The target was a SAM-dependent methyltransferase from Bacillota, a member of the enzyme class that transfers methyl groups from S-adenosylmethionine.

Target sequence: MNYDLSLRLQTCLNALAPLQTVADVGTDHAYLPCVGILNGQLKKAIAADIGVGPLEAAKTTIARYNLNEKIETRLGPGLTVLNPSEVEGVVIAGMGGKLIVSILEDNISLSQSFQRLVLQPNIDANLLRAWLAAHQFEIIDEKIVLDEGKFYEIIVAKPVEELVPYSELDIEFGPILRLNKEHDVFHAKWSKEFAKNESIIHQLPVNHPRLESLKQRQALLKEVL

The starting design, a three-helix minibinder of 63 residues: MTKDEAYEIQVAAYKLAFELYRSGDPSFTPEDRNALMRIIRASEPILMDLSTPEAELAELLAE

Predicted complex (target, then binder):
Amino acid sequence: MNYDLSLRLQTCLNALAPLQTVADVGTDHAYLPCVGILNGQLKKAIAADIGVGPLEAAKTTIARYNLNEKIETRLGPGLTVLNPSEVEGVVIAGMGGKLIVSILEDNISLSQSFQRLVLQPNIDANLLRAWLAAHQFEIIDEKIVLDEGKFYEIIVAKPVEELVPYSELDIEFGPILRLNKEHDVFHAKWSKEFAKNESIIHQLPVNHPRLESLKQRQALLKEVL
Amino acid sequence: MTKDEAYEIQVAAYKLAFELYRSGDPSFTPEDRNALMRIIRASEPILMDLSTPEAELAELLAE
Repeated sequence: MNYDLSLRLQTCLNALAPLQTVADVGTDHAYLPCVGILNGQLKKAIAADIGVGPLEAAKTTIARYNLNEKIETRLGPGLTVLNPSEVEGVVIAGMGGKLIVSILEDNISLSQSFQRLVLQPNIDANLLRAWLAAHQFEIIDEKIVLDEGKFYEIIVAKPVEELVPYSELDIEFGPILRLNKEHDVFHAKWSKEFAKNESIIHQLPVNHPRLESLKQRQALLKEVL
Repeated sequence: MTKDEAYEIQVAAYKLAFELYRSGDPSFTPEDRNALMRIIRASEPILMDLSTPEAELAELLAE
């Protein structure tokens, strides 16, 4: 019996504590909810996916660990398979920021009915943060991990009654991540982007339309490195 | 195919698939929309692997 989650998914699971019920939207073989149940953190879970194949893989995992009474599978796009407040937390992992925004935006009142969102954008985390700030979500925790050679950000949000006034630096780099001056994974990610952009800037024609935005990006990166 | 060329193709495929997914075109069945979402979701890790200074520079110069 294999309990071990990837670092990326384990970080998502850890961010749910002390919540006891979760929906894993776009589930990866139901590994996250299975581990959460087996380790005693979760009492019940929903594993959801839009694809029949991925959901059948989830069902196989759930049956292998004898968790059919605690983990329900649901077939459908995004949050459409959930009722308001049906679970305490929702995990949306392994998707880009634009897709996560589309899922949440499809029904904003439903998205705001859960106590906590644990969101792992593969790309465009800044677009996700901007959307959260504009739709009455507070970012209450953030993690960044290096997992199999790739950087993954995990954003933890909860609904609030007021809009959240985040700065450009907060949106681009994370209101919590950017304030931890000793975070080596954070610095490794953004130093890599800084070096990449320097290389591009040195090779672009002086009048290239993207040059000014890259230089502005470099100025922002300097503020957090 | 070079890594730069693969990156350019994946960026274009991702953008097109996402535009079609968000369009709300009534000619798409629910299964068509599910397929677009899976294409979008599958493309993102590939873009992460292919995103190098050389690939991004090549894409920018092709604009």

The site on the target had two parts. One, facing the binder's first two helices, combined nonpolar I50, M95 and L99 with acidic D49 and the loop backbone around G96. The other, facing the third helix, ran from K196 to R210 and included I200 and L204. All structures and binding effects described here were computed, and none was measured.

## Trial 1: Position 44

The first mutation was E to D at position 44, in helix 2, where glutamate hydrogen-bonded to the backbone of target G96 and touched I123. It was predicted to be neutral and was not kept. Aspartate preserved the hydrogen bond and lay against target N122 and I123, suggesting that either length of acid could reach this loop.

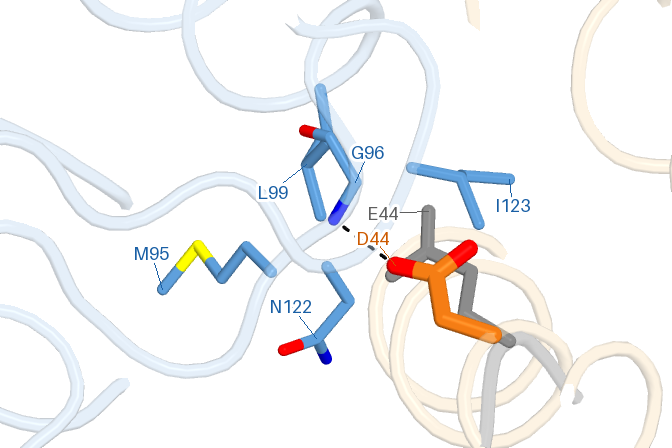
E to D at position 44 beside target M95, G96, N122 and I123, with the old side chain gray, the new one orange and target residues blue. The close-ups each come from a single predicted structure, whose polar contacts are dashed; some don't hold up in repeat predictions, and the text doesn't count them.

## Trial 2: Positions 18, 34 and 61

This trial combined F to R at position 18, N to D at position 34 and L to K at position 61. On the target, the phenylalanine had touched K98 and L99, the asparagine I50, and the leucine L204 and P205. Computed binding went down. The binder could not be placed reliably, so its new contacts were unknown. Each mutation brought charge to a position that had met nonpolar surface, a plausible cost, but none could be singled out.

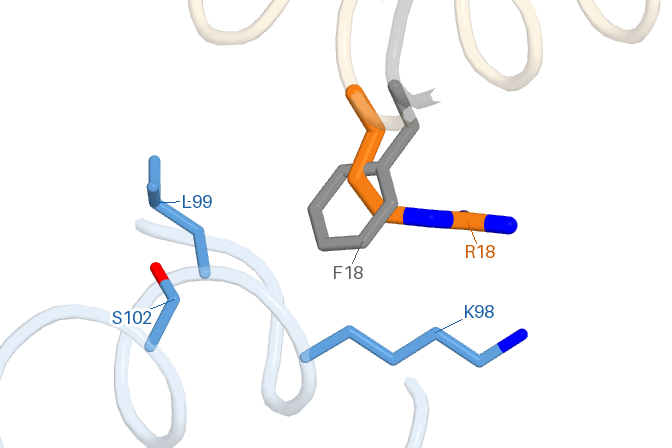
F to R at position 18, with target K98, L99 and S102.

## Trial 3: Position 18

The ring that rested against target K98 and L99 was next replaced alone, by F to Q at position 18. The variant was a poorer predicted binder, again without a dependable model of the complex. Glutamine probably made a poor substitute for a broad nonpolar face covering the leucine and the lysine's hydrocarbon stem.

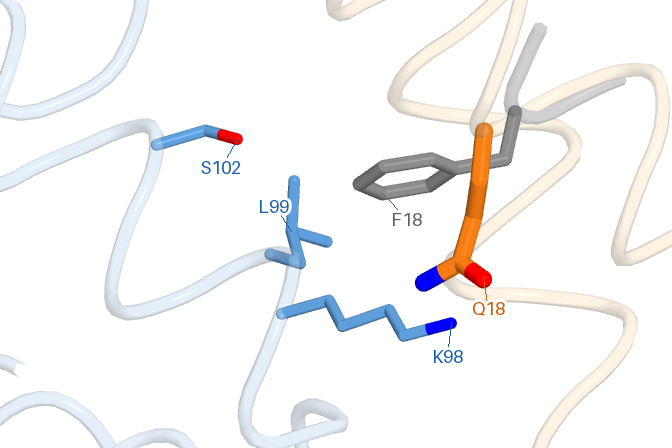
F to Q at position 18, with target K98, L99 and S102.

## Trial 4: Position 37

In helix 2, M to W at position 37 replaced a flexible side chain touching target I50 and L99. Computed binding was essentially unchanged, and the starting design remained the current lead. Tryptophan kept both contacts and added target M95 and I103, so wider contact did not by itself bring a gain.

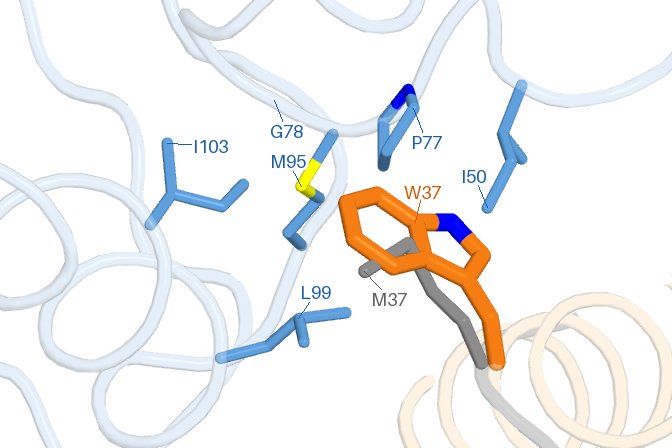
M to W at position 37, with target I50, P77, M95, L99 and I103.

## Trial 5: Position 37

The same methionine, against target I50 and L99, underwent M to F at position 37. This was predicted to be beneficial, and the variant became the current lead. Phenylalanine reached target I50, M95, L99 and I103, just as tryptophan had. Its smaller, wholly nonpolar ring may have fitted this hydrophobic patch more comfortably than the indole. Binder R41 also gained a hydrogen bond to the backbone of target A93.

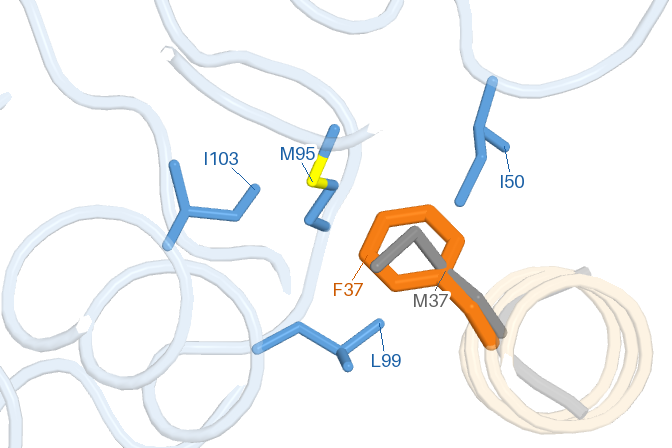
M to F at position 37, with target I50, M95, L99 and I103.

## Trial 6: Position 51

S to A at position 51 altered a loop residue that only grazed target K196. Computed binding went up, and the mutation was carried forward. Alanine made no persistent contact with the target, so the contacts did not explain the gain.

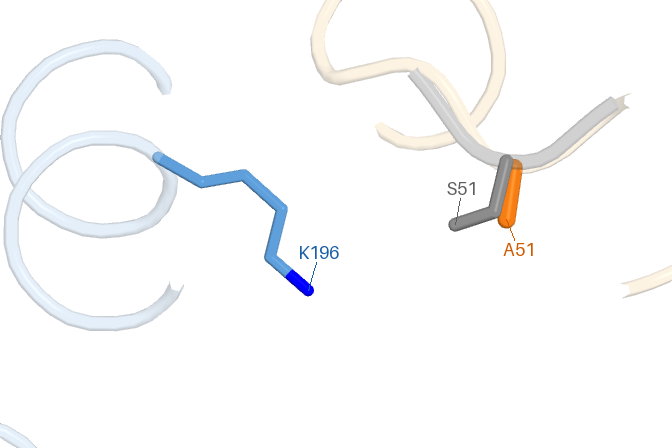
S to A at position 51, with target K196.

## Trial 7: Position 21

In helix 1, Y to L at position 21 removed a ring that touched target L99. The mutation was expected to reduce affinity and was dropped. Leucine held no lasting contact, and binder R41 lost its hydrogen bonds to the backbone of target G26 and A93. The shorter side chain apparently could not span the gap to the target.

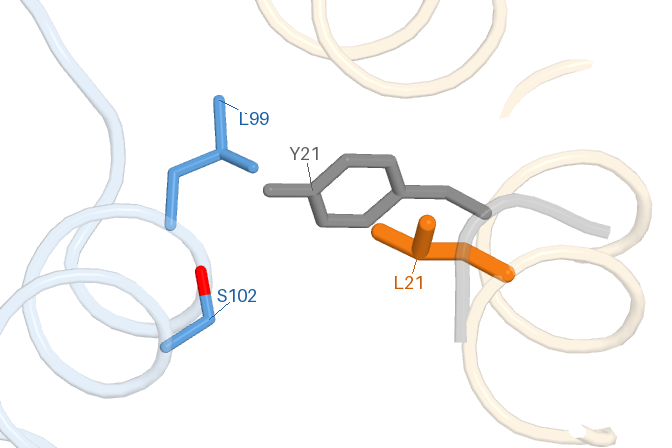
Y to L at position 21, with target L99 and S102.

## Trial 8: Positions 22, 56 and 60

R to K at position 22 came with E to D at position 56 and L to H at position 60. The arginine had brushed target E105, and the glutamate had formed a salt bridge with target K196. The leucine had lain against target L204 and R210, its backbone hydrogen-bonded to H208.

By the model, the variant was less likely to bind. Binder K22 and D56 formed salt bridges with target E105 and K196, respectively, but the histidine retained only target R210, and binder L61 lost target P205. Weaker nonpolar packing along helix 3 was a likely cause, although the mutations were not tested separately.

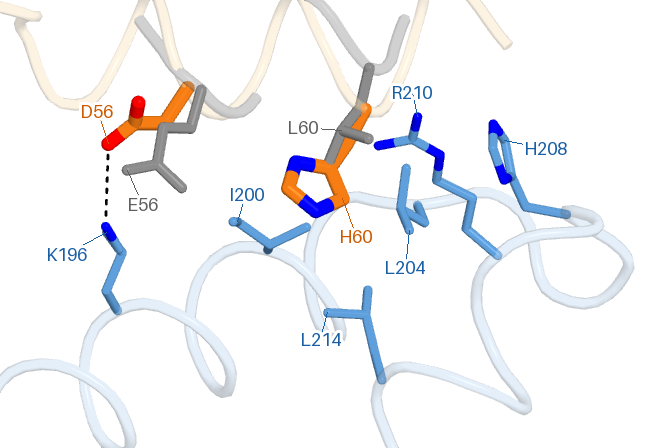
L to H at position 60 and E to D at position 56, with target K196, L204, H208 and R210.

## Trial 9: Positions 38, 56 and 57

The mutations were R to W at position 38, E to V at position 56 and L to M at position 57. On the target, the arginine had touched I50, the glutamate K196, and the leucine I200, Q203 and L204.

Computed binding fell sharply. Tryptophan spread over target I50, G51 and P54, valine met target I200 in place of K196, and methionine kept the leucine's partners. Binder R41 lost hydrogen bonds to the backbone of target A93 and G94. The missing salt bridge, or displacement of helix 2 by the bulky ring, could have contributed.

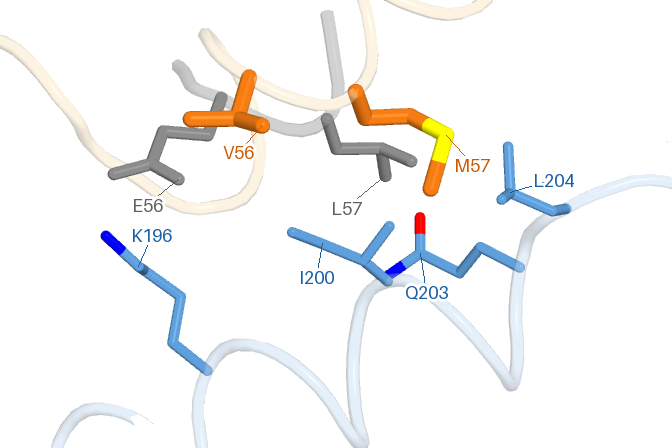
L to M at position 57 and E to V at position 56, with target K196, I200, Q203 and L204.

## Trial 10: Position 57

L to Q at position 57 changed only the leucine that met target I200, Q203 and L204. It was predicted to be deleterious. Glutamine stayed in touch with target Q203 but lost both hydrophobic partners, suggesting that this face of the target helix needed a nonpolar side chain.

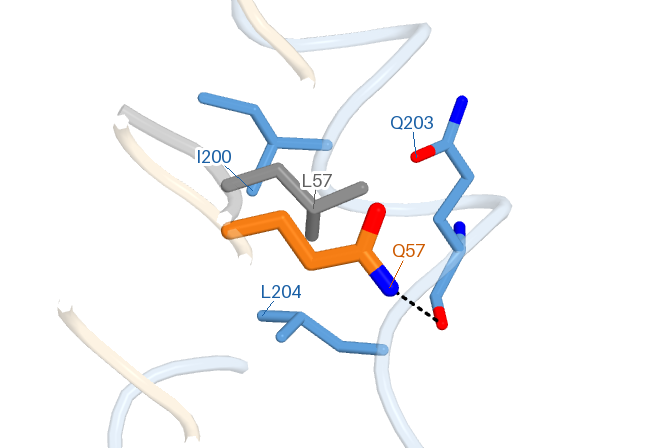
L to Q at position 57, with target I200, Q203 and L204.

## Trial 11: Positions 41, 44 and 45

Helix 2 received R to N at position 41, E to F at position 44 and P to Q at position 45. The arginine had formed a salt bridge with target D49, touched M95 and hydrogen-bonded to the backbone of G26, A93 and G94. The glutamate had bonded to target G96, and the proline had skimmed target K150.

The result was a far poorer predicted binder, with no trustworthy placement on the target. Asparagine lacks arginine's charge and reach, and a phenyl ring cannot replace a carboxylate's hydrogen bond, so the combination probably removed neighboring polar anchors together.

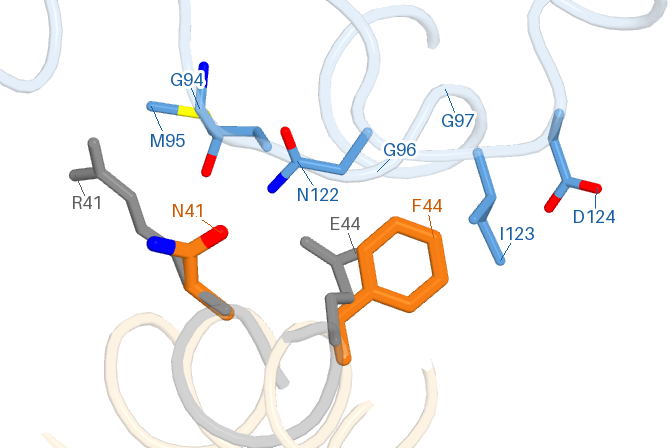
E to F at position 44 and R to N at position 41, with target G94, M95, G96, N122 and I123.

## Trial 12: Position 33

R to K at position 33 exchanged a helix 2 residue that had no stable partner on the target. Predicted affinity stayed about level, and the current lead kept its arginine. Lysine found no partner either, consistent with a mild, charge-preserving change.

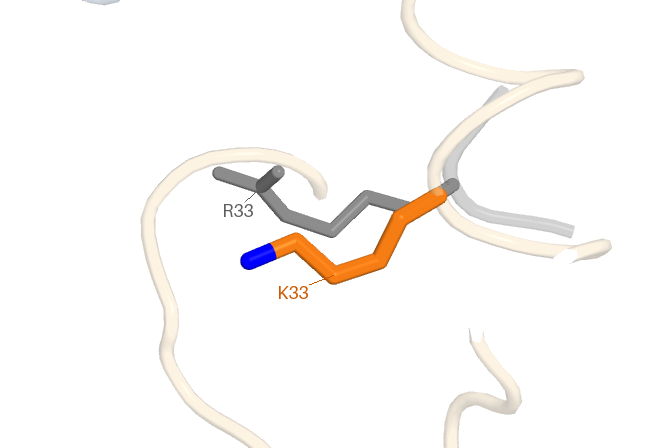
R to K at position 33, with no target residue near enough to draw.

## Trial 13: Position 41

R to L at position 41 replaced just the arginine that engaged target D49, M95 and the backbone of G26, A93 and G94. Computed binding went down. Leucine touched target M95 and L99 but made none of the polar bonds, while binder E44 and M48 lost contact with target I123 and K150, respectively. Nonpolar contact seemingly could not compensate for the missing guanidinium group.

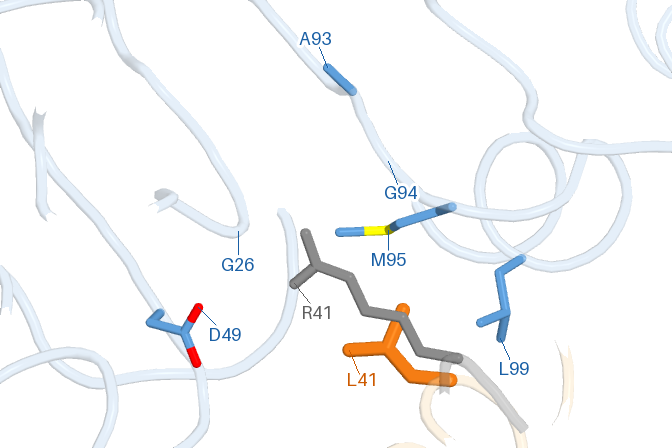
R to L at position 41, with target G26, D49, A93, G94, M95 and L99.

## Trial 14: Positions 4, 28 and 52

D to P at position 4, in helix 1, accompanied two loop mutations, F to V at position 28 and T to S at position 52. None of the old residues touched the target consistently. The set was expected to enhance affinity, and all three entered the current lead.

The new residues also stayed off the target, although binder Y21 gained contact with target S102 and binder R41 with target L99. An indirect effect on the binder's fold was possible, but could not be assigned to any one mutation.

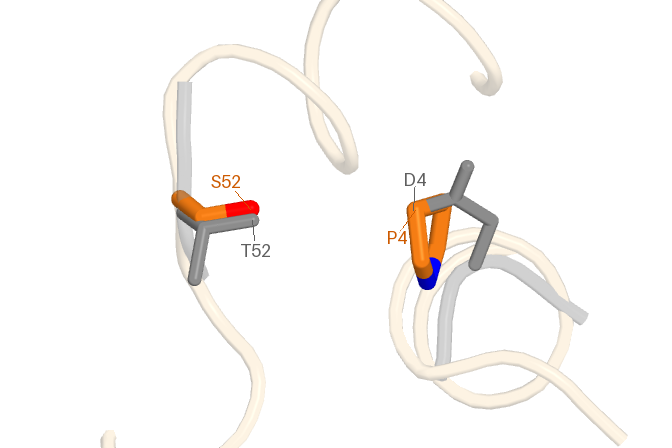
D to P at position 4 and T to S at position 52, with no target residue near enough to draw.

## Trial 15: Positions 18, 44 and 56

This trial joined F to I at position 18, E to N at position 44 and E to Q at position 56. On the target, the ring had covered K98 and L99, the first glutamate had met G96 and I123, and the second had paired with K196. The combination was predicted to be strongly deleterious, and the binding geometry was left uncertain. Losing the ring and both charges may have weakened both parts of the interface at once.

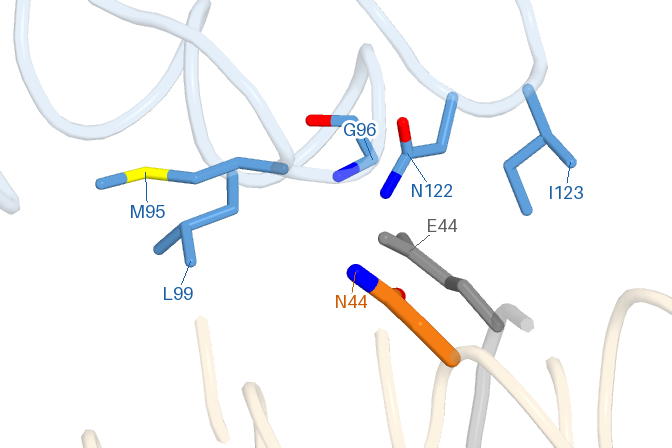
E to N at position 44, with target M95, G96, N122 and I123.

## Trial 16: Position 21

Y to P at position 21 replaced a tyrosine that by then touched target L99 and hydrogen-bonded to S102. The model made this variant far less likely to bind.

Proline did not engage the target, and the binder shifted. Its F18 left target K98 and L99, and its N34 left target I50, while its K3 found target D124 and its Y7 found target G97 and K98. Proline lacks the amide hydrogen that a helix uses, so it probably distorted helix 1 as well as removing the ring.

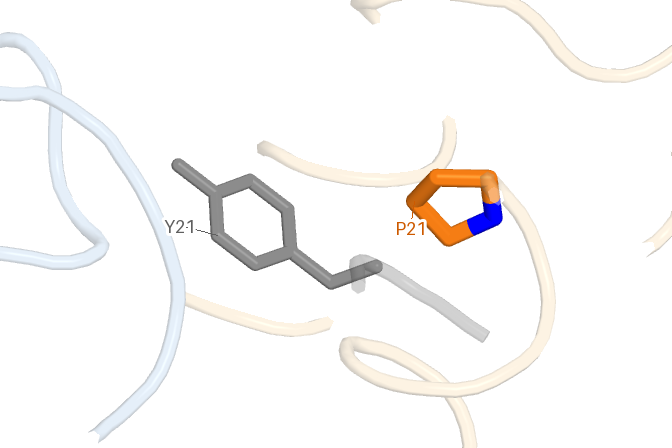
Y to P at position 21, with the old binder laid onto the new pose and no target residue near enough to draw.

## Trial 17: Position 60

L to D at position 60 altered the leucine lying against target L204 and R210. Predicted affinity dropped. Aspartate kept the backbone hydrogen bond to target H208 and formed a salt bridge with R210, but lost L204, and binder E63 lost its own bridge to target R210. The binder appeared to have traded one ion pair for another while giving up a hydrophobic contact.

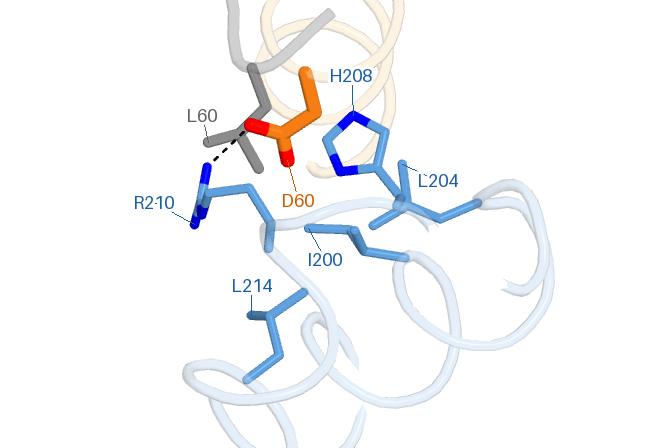
L to D at position 60, with target I200, L204, H208, R210 and L214.

## Trial 18: Positions 8, 13 and 38

E to V at position 8 and A to R at position 13 changed helix 1 residues without regular target contacts, while R to L at position 38 replaced a residue touching target I50 and G51. The variant was a better predicted binder and became the current lead.

Binder V8 and R13 remained unengaged, and L38 touched target I50. Binder R41 lost its hydrogen bonds to the target backbone but kept the salt bridge with D49. Leucine may have suited the nonpolar isoleucine better than arginine did, though the contacts gave no clear explanation and no mutation was isolated.

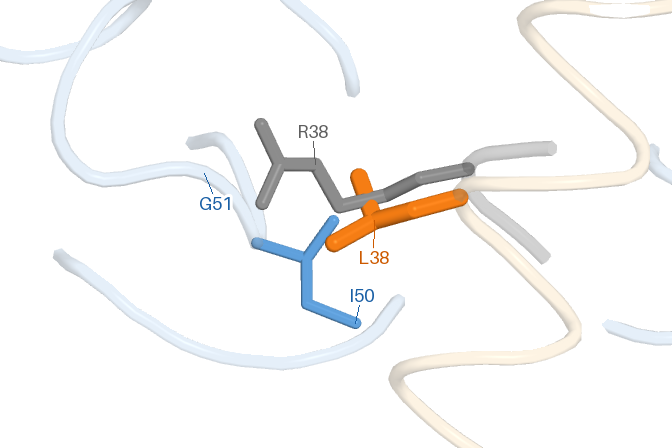
R to L at position 38, with target I50 and G51.

## The final design

The best design came from trial 18 and accumulated the mutations of trials 5, 6, 14 and 18. It was a far better predicted binder than the start, and its interface was modelled with confidence.

Final sequence: MTKPEAYVIQVARYKLAFELYRSGDPSVTPEDRNALFLIIRASEPILMDLASPEAELAELLAE

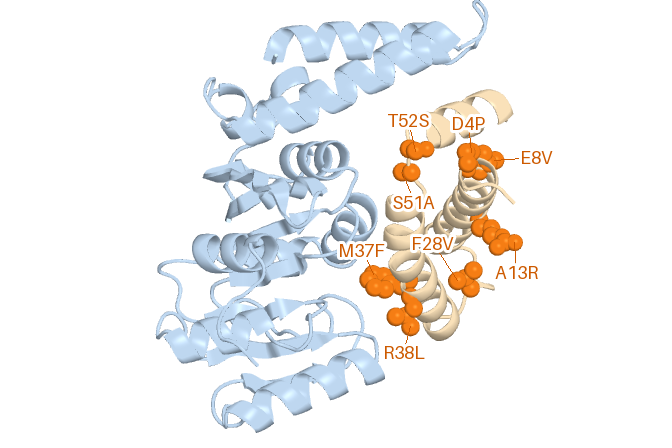
The final complex, with the target pale blue, the binder pale orange and side chains that differ from the start as orange spheres.

## What the target wanted

Around target I50, M95 and L99, the predictions favored aromatic cover from binder F18, Y21 and F37, with phenylalanine preferred to methionine or tryptophan at position 37. Beside these, they favored arginine at position 41 for target D49. Either acid at position 44 served the backbone of target G96.

Along helix 3, the predictions favored leucines at positions 57 and 60 for the surface around target I200 and L204. Binder E56, paired with target K196, and binder L38 and L61 also belonged to the preferred interface, though they were varied only in combinations. Some predicted gains came from positions outside the interface, including alanine at position 51.

The computed results argued against polar replacements for the nonpolar contact residues, even when a salt bridge resulted. They also argued against giving up the arginine at position 41, and against replacing the tyrosine at position 21, above all with proline.